The target is a GatB/YqeY domain-containing protein from Alphaproteobacteria, or possibly one domain of it. The site considered here is a largely helical surface that mixes charged, polar and nonpolar side chains.

Target sequence: MRDVMRDRINAALRAAQDAGDKRRCATLRLVQTAVKDRESAARENGKDGINGDEVIDILQKMVRQRDESAADFENSGKLDLAEQERTEQAIIREFLPEQLNEDEVRSACEETVREIEAHGLRDIGRCMNELKSRYPGQMDFVQASCVMRDMLRNGNNDNAGSEPVSEVDGKSAN

Starting minibinder, 64 residues: MRRKLSKSEKQERFVRLAKEHDGNLERVLREFEREVEVSPEELKAAMEFAEEDYPEYLEVFFRR

All structures and binding outcomes described here are computed predictions, not measurements.

## Variant 1: position 20

Binder glutamate 20, in helix 1, changes to methionine. The starting design has no reliable placement on the target, so the glutamate has no assignable contacts. The variant ranks about the same. It too lacks a settled position, and the change is dropped.

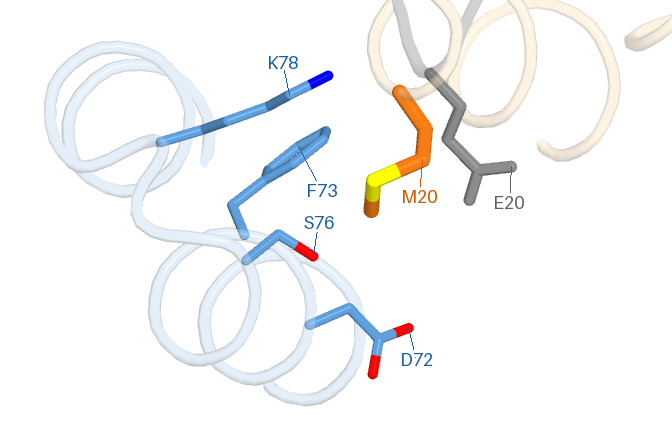
Glutamate 20 to methionine, with the old side chain gray, the new one orange, and target Asp72, Phe73, Ser76 and Lys78 blue. Here and below, any dashes link polar atoms that lie close in one sampled model; the text follows the consensus of the predictions, so the two can differ.

## Variant 2: position 8

The change is serine 8 to threonine, in helix 1 of the still unplaced binder. Predicted binding is weaker. No dependable interface emerges to explain why.

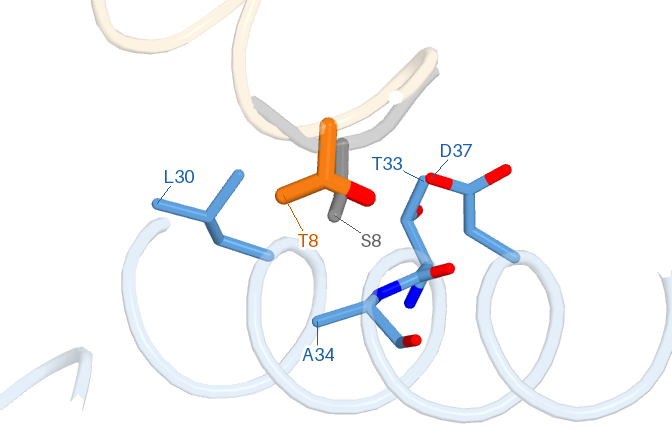
Serine 8 to threonine, with target Leu30, Thr33, Ala34 and Asp37.

## Variant 3: position 12

Binder glutamate 12, also in helix 1 and without defined contacts, changes to tyrosine. Predicted affinity rises sharply, and this variant becomes the running best.

The binder now has a defined position, with Tyr12 lying against target Leu30, Arg66 and Glu85 and hydrogen bonding to Ser69 and Glu85. Tyrosine probably suits this mixed patch because its ring covers nonpolar surface while its hydroxyl reaches polar partners. Glutamate would bring a negative charge close to target Glu85.

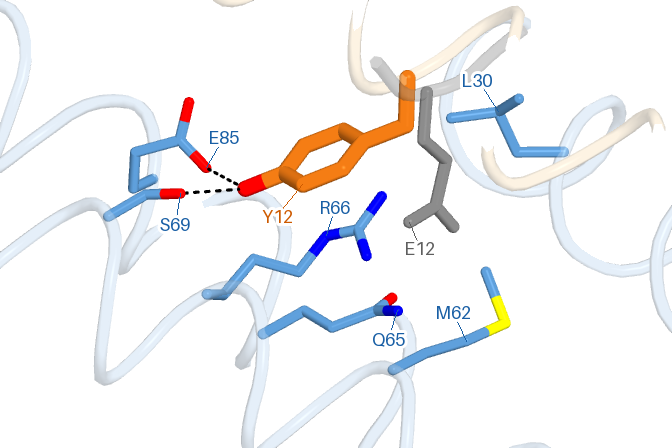
Glutamate 12 to tyrosine, with target Leu30, Arg66, Ser69 and Glu85.

## Variant 4: position 35

In binder helix 2, glutamate 35, which has no consistent target contact, changes to glutamine. Predicted affinity is essentially unchanged, and the running best stands. Glutamine also makes no lasting contact, so this charge seems to matter little.

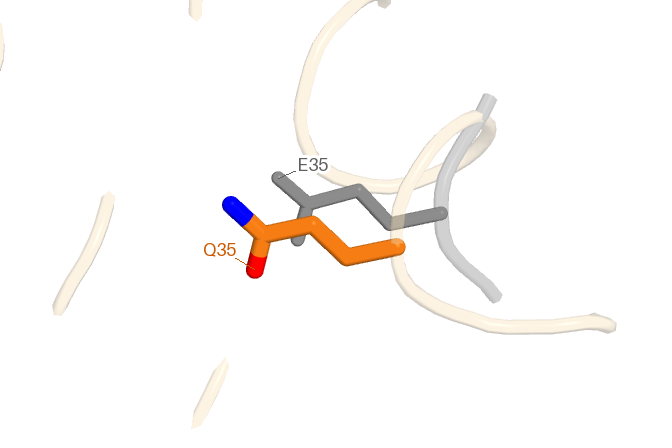
Glutamate 35 to glutamine, with no target residue near enough to draw.

## Variant 5: position 9

Binder glutamate 9 changes to proline. From helix 1, the glutamate forms a salt bridge with target Lys61 and a hydrogen bond to Gln65. The variant ranks far worse and can no longer be placed reliably. Proline cannot make either interaction and may also disturb the helix.

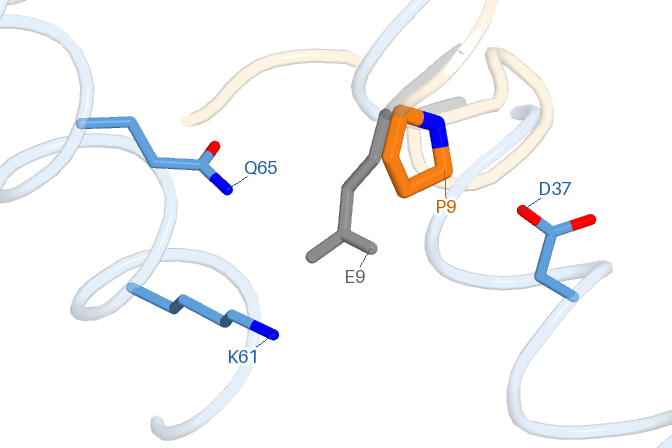
Glutamate 9 to proline, with the variant laid onto the earlier pose beside target Asp37, Lys61 and Gln65.

## Variant 6: position 54

The change is tyrosine 54 to methionine, in a binder loop. The tyrosine rests against target Arg23, Ala26 and Glu88 and hydrogen bonds to Glu88. Predicted binding is much weaker.

Met54 only grazes target Ala26. Binder Arg16 also stops packing against target Asp72, and binder Glu56 loses its salt bridge with target Arg23, suggesting that the ring helps seat the binder as a whole.

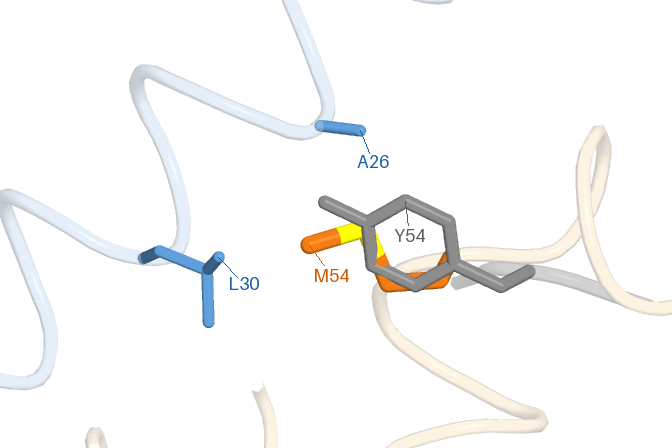
Tyrosine 54 to methionine, with the old binder laid onto the new pose beside target Ala26 and Leu30.

## Variant 7: position 54

Binder tyrosine 54, in contact with target Arg23, Ala26 and Glu88, changes to leucine. Predicted affinity falls.

Leu54 merely brushes target Lys22. Binder Lys19 loses contacts with target Phe73 and Glu85 and sits near the like-charged Arg23, while binder Arg16 loses its packing against target Asp72. Hydrophobic character alone apparently cannot replace the tyrosine.

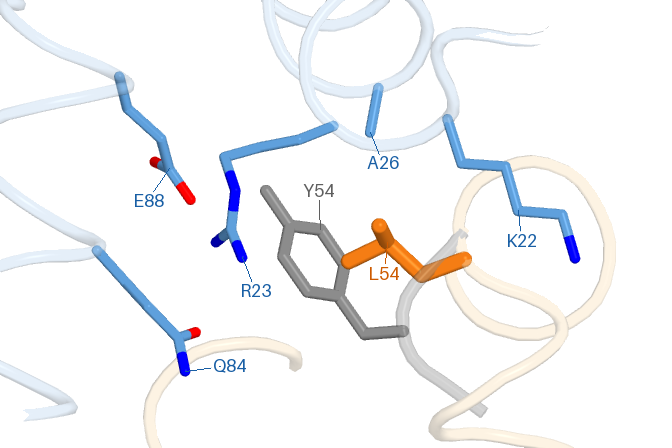
Tyrosine 54 to leucine, with target Lys22, Arg23, Ala26 and Glu88.

## Variant 8: position 19

In binder helix 1, lysine 19 changes to tryptophan. The lysine lies against target Phe73 and Leu81, hydrogen bonds to Gln84 and forms salt bridges with Glu85 and Glu88. Predicted affinity falls steeply, and the binder's position becomes uncertain. Lysine likely fits because it combines a slender hydrocarbon stem with a positive tip, which a bulky, neutral ring cannot reproduce.

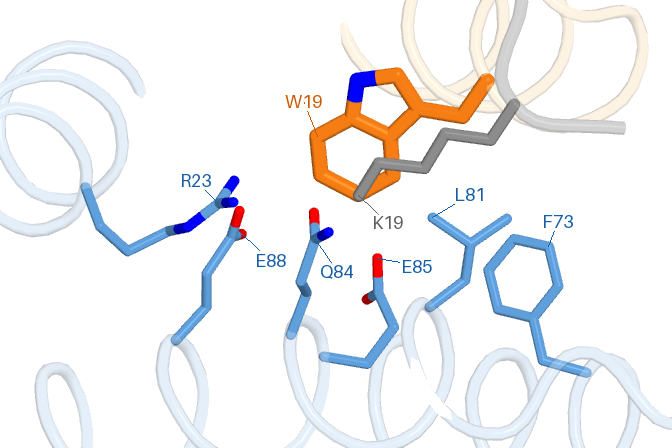
Lysine 19 to tryptophan, with target Phe73, Leu81, Gln84, Glu85 and Glu88.

## Variant 9: positions 9, 12 and 53

Three binder changes come together: glutamate 9 to glutamine, tyrosine 12 to arginine and aspartate 53 to isoleucine. Glu9 meets target Lys61 and Gln65, and Tyr12 occupies the patch around target Leu30. Asp53, in helix 3, touches target Ala26 and forms a salt bridge with Arg29.

The variant ranks far worse, with no trustworthy placement. Losing the ring and the acidic partners of basic target residues is a plausible cause, but the effects cannot be separated.

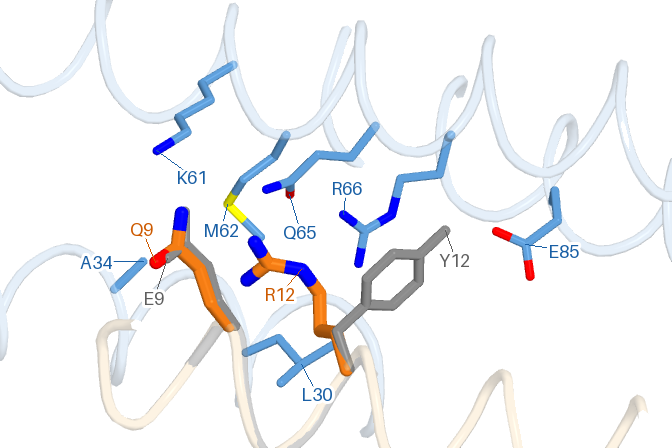
Tyrosine 12 to arginine and glutamate 9 to glutamine, with the variant laid onto the earlier pose beside target Leu30, Lys61, Gln65, Arg66 and Glu85.

## Variant 10: position 12

Binder tyrosine 12, which contacts target Leu30, Arg66, Ser69 and Glu85, changes to leucine. Predicted binding is far weaker, and no reliable interface remains. Leucine is shorter and has no hydroxyl, so it probably cannot link the nonpolar and polar parts of this patch.

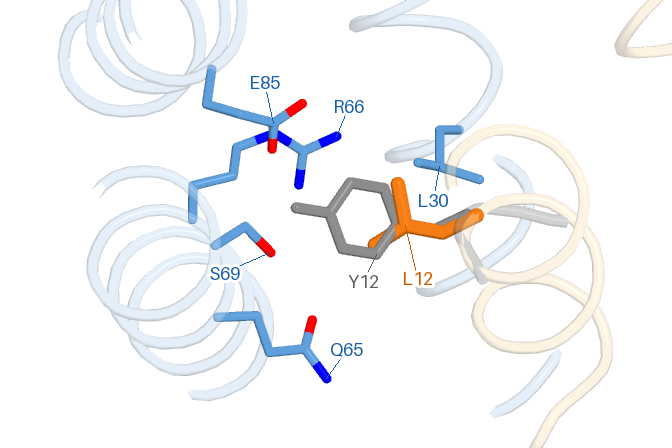
Tyrosine 12 to leucine, with target Leu30, Gln65, Arg66, Ser69 and Glu85.

## Variant 11: position 54

The change is tyrosine 54 to lysine, at the binder loop position that meets target Arg23, Ala26 and Glu88. Predicted affinity falls sharply.

Lys54 finds no stable partner. Binder Arg16 again loses packing against target Asp72, and binder Lys19 loses target Phe73 and Glu85. Since methionine, leucine and lysine all rank worse, the broad aromatic side chain seems to be what matters.

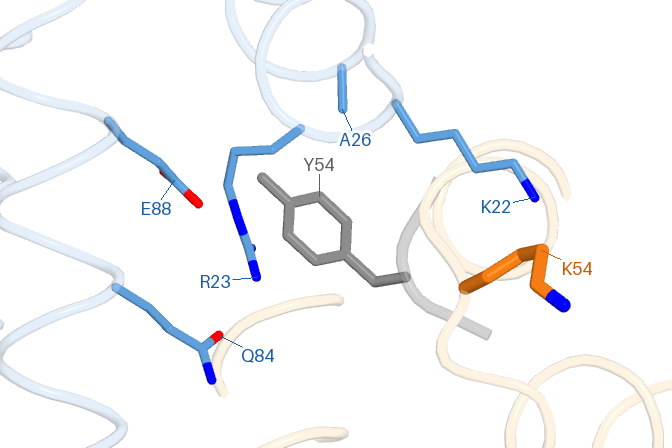
Tyrosine 54 to lysine, with target Lys22, Arg23, Ala26 and Glu88.

## Variant 12: positions 7, 11 and 12

Binder helix 1 takes three changes: lysine 7 to phenylalanine, glutamine 11 to isoleucine and tyrosine 12 to leucine. Lys7 touches target Thr33 and makes a backbone hydrogen bond to Asp37. Gln11 skims target Leu30 and Thr33, and Tyr12 spans target Leu30 and Glu85. The variant ranks far worse.

Phe7 keeps the lysine's contacts, Ile11 meets target Leu30, and Leu12 touches target Leu30 and Gln65 without the tyrosine's hydrogen bonds. Leu12 is the likeliest cause, given its effect alone in variant 10.

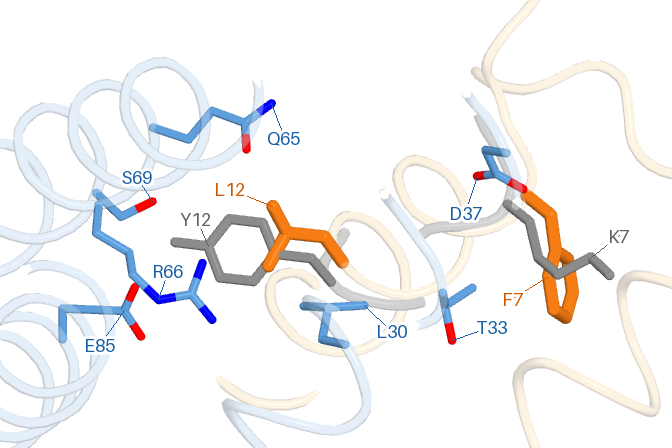
Tyrosine 12 to leucine and lysine 7 to phenylalanine, with target Leu30, Thr33, Asp37, Gln65, Ser69 and Glu85.

## Variant 13: position 6

Binder serine 6, in the loop before helix 1, changes to proline. The serine touches and hydrogen bonds to target Asp37. Predicted binding is stronger, and the change is carried forward.

Pro6 stays against target Asp37, while binder Ser8 trades a hydrogen bond to the backbone of target Leu30 for one to Asp37. Proline may stiffen the approach to the helix here, whereas at position 9 it sits within the helix and displaces a salt bridge.

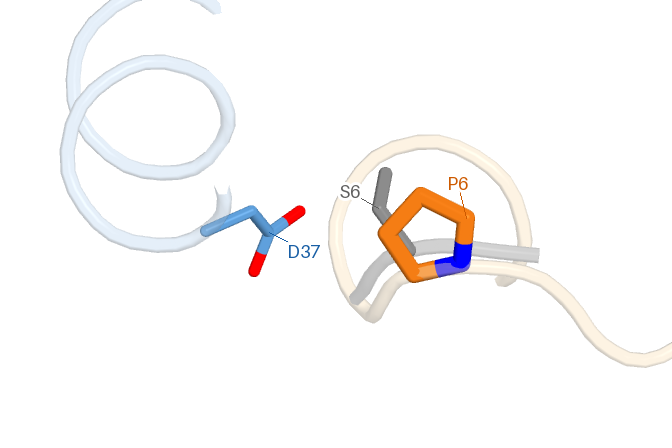
Serine 6 to proline, with target Asp37.

## Variant 14: positions 11, 16 and 53

The binder changes are glutamine 11 to isoleucine, arginine 16 to lysine and aspartate 53 to asparagine. Gln11 scarcely reaches target Leu30 and Thr33. Arg16, in helix 1, engages target Ser69, Asp72 and Phe73, and Asp53 meets target Ala26 and Arg29. Predicted affinity rises, and all three changes enter the running best.

Ile11 sits against target Leu30, and Lys16 preserves the hydrogen bond to target Ser69 and the salt bridge with Asp72. Asn53 holds target Arg29 by a hydrogen bond instead of a salt bridge, and binder Phe49 gains contact with that arginine. Better nonpolar packing may explain the gain, though no change is tested alone.

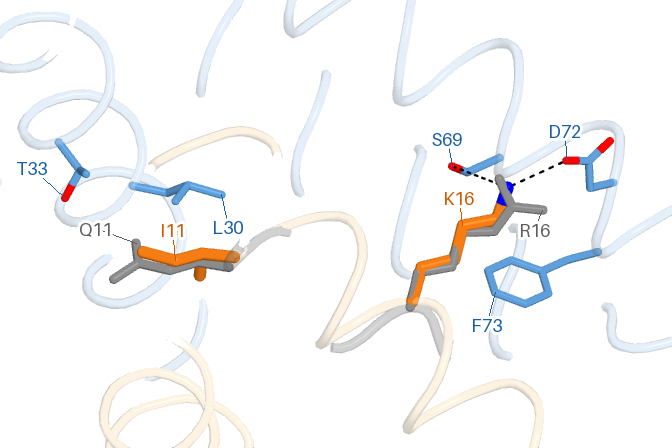
Arginine 16 to lysine and glutamine 11 to isoleucine, with target Leu30, Thr33, Ser69, Asp72 and Phe73.

## Variant 15: positions 49, 52 and 57

This binder combines phenylalanine 49 to leucine, glutamate 52 to tryptophan and tyrosine 57 to arginine. In helix 3, Phe49 covers target Arg29 and Leu30, and Glu52 just reaches target Arg29. In helix 4, Tyr57 touches target Leu81 and hydrogen bonds to Gln84. The variant ranks worse.

Leu49 meets target Ala26 and Leu30, and Trp52 meets target Lys22 and Cys25. However, Arg57 has no lasting partner, and binder Asn53 loses its contacts. The new packing apparently does not offset these losses.

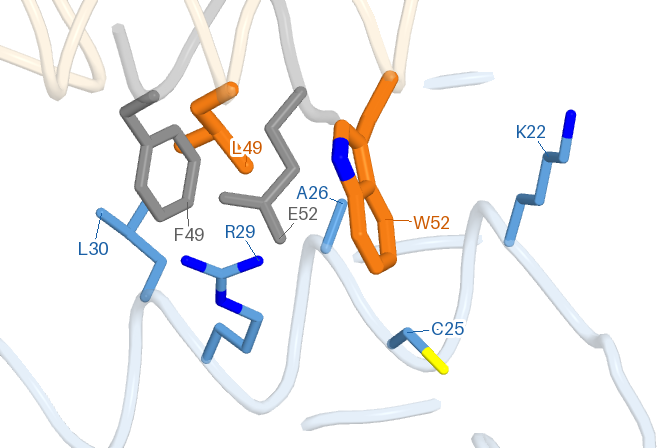
Phenylalanine 49 to leucine and glutamate 52 to tryptophan, with target Lys22, Cys25, Ala26, Arg29 and Leu30.

## Variant 16: position 46

Binder alanine 46, in helix 3 and without persistent target contact, changes to valine. The variant ranks better and becomes the running best.

Val46 likewise makes no lasting contact, and hydrogen bonds from binder Lys19 to target Gln84 and from binder Tyr54 to target Glu88 disappear. The contacts do not explain the gain, although tighter packing within the binder is possible.

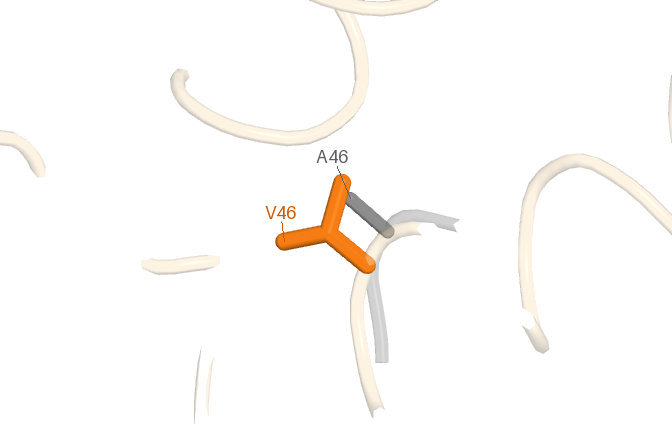
Alanine 46 to valine, with no target residue close enough to show.

## Variant 17: positions 8, 49 and 52

The binder changes are serine 8 to alanine, phenylalanine 49 to leucine and glutamate 52 to tryptophan. Ser8 touches target Thr33 and Ala34 and hydrogen bonds to Asp37. Phe49 covers target Arg29 and Leu30, while Glu52 has no regular partner. Predicted binding is much weaker.

Ala8 adds contact with target Leu30 but keeps only the backbone hydrogen bond to Asp37. Leu49 disengages, and Trp52 lies against target Arg29. Loss of the serine hydroxyl and the phenylalanine ring may both contribute, but neither is isolated.

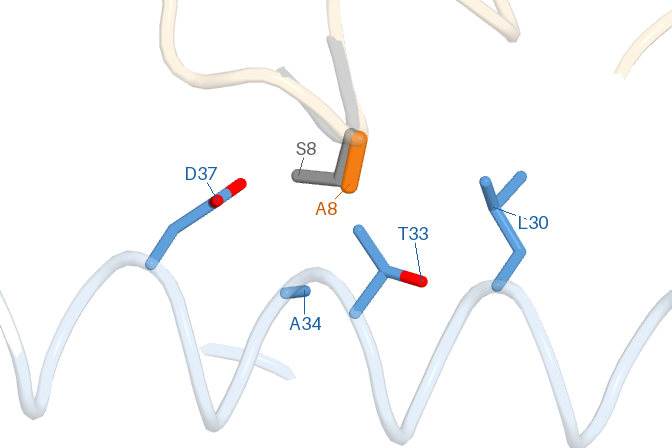
Serine 8 to alanine, with target Leu30, Thr33, Ala34 and Asp37.

## Final design and target preferences

Variant 16 is the overall best, ranking far better than the start and with a confidently predicted interface. Its new residues are Pro6, Ile11, Tyr12, Lys16, Val46 and Asn53.

Final sequence: MRRKLPKSEKIYRFVKLAKEHDGNLERVLREFEREVEVSPEELKAVMEFAEENYPEYLEVFFRR

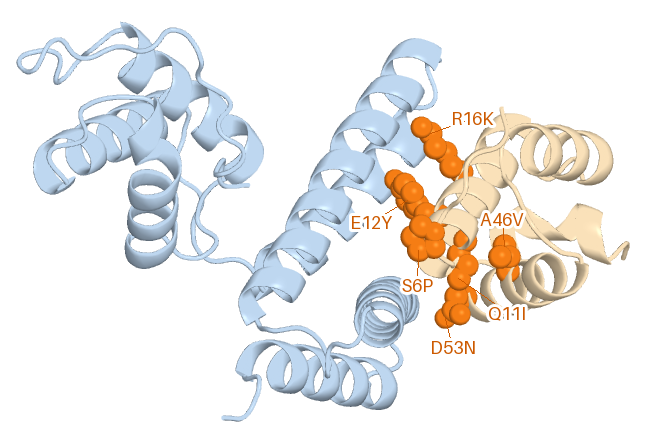
The whole final complex, with the target pale blue, the binder pale orange and side chains that differ from the start as orange spheres.

The predictions favor an interface built on binder helix 1, with tyrosine at position 12 linking target Leu30 to Ser69 and Glu85. Around it, they favor an acid at binder position 9 for target Lys61, a base at 16 for target Asp72, and lysine at 19 for target Phe73, Leu81 and Glu85. Binder Pro6 and a small hydroxyl side chain at 8 suit target Asp37.

Elsewhere in the binder, the predictions favor tyrosine at 54, although its hydrogen bond appears dispensable, and valine at 46. Support for nonpolar Ile11, polar Asn53 and aromatic Phe49 and Tyr57 comes only from combined changes. The predictions argue against proline at 9, tryptophan at 19, nonaromatic replacements at 12 or 54, and the tested combinations containing both Leu49 and Trp52.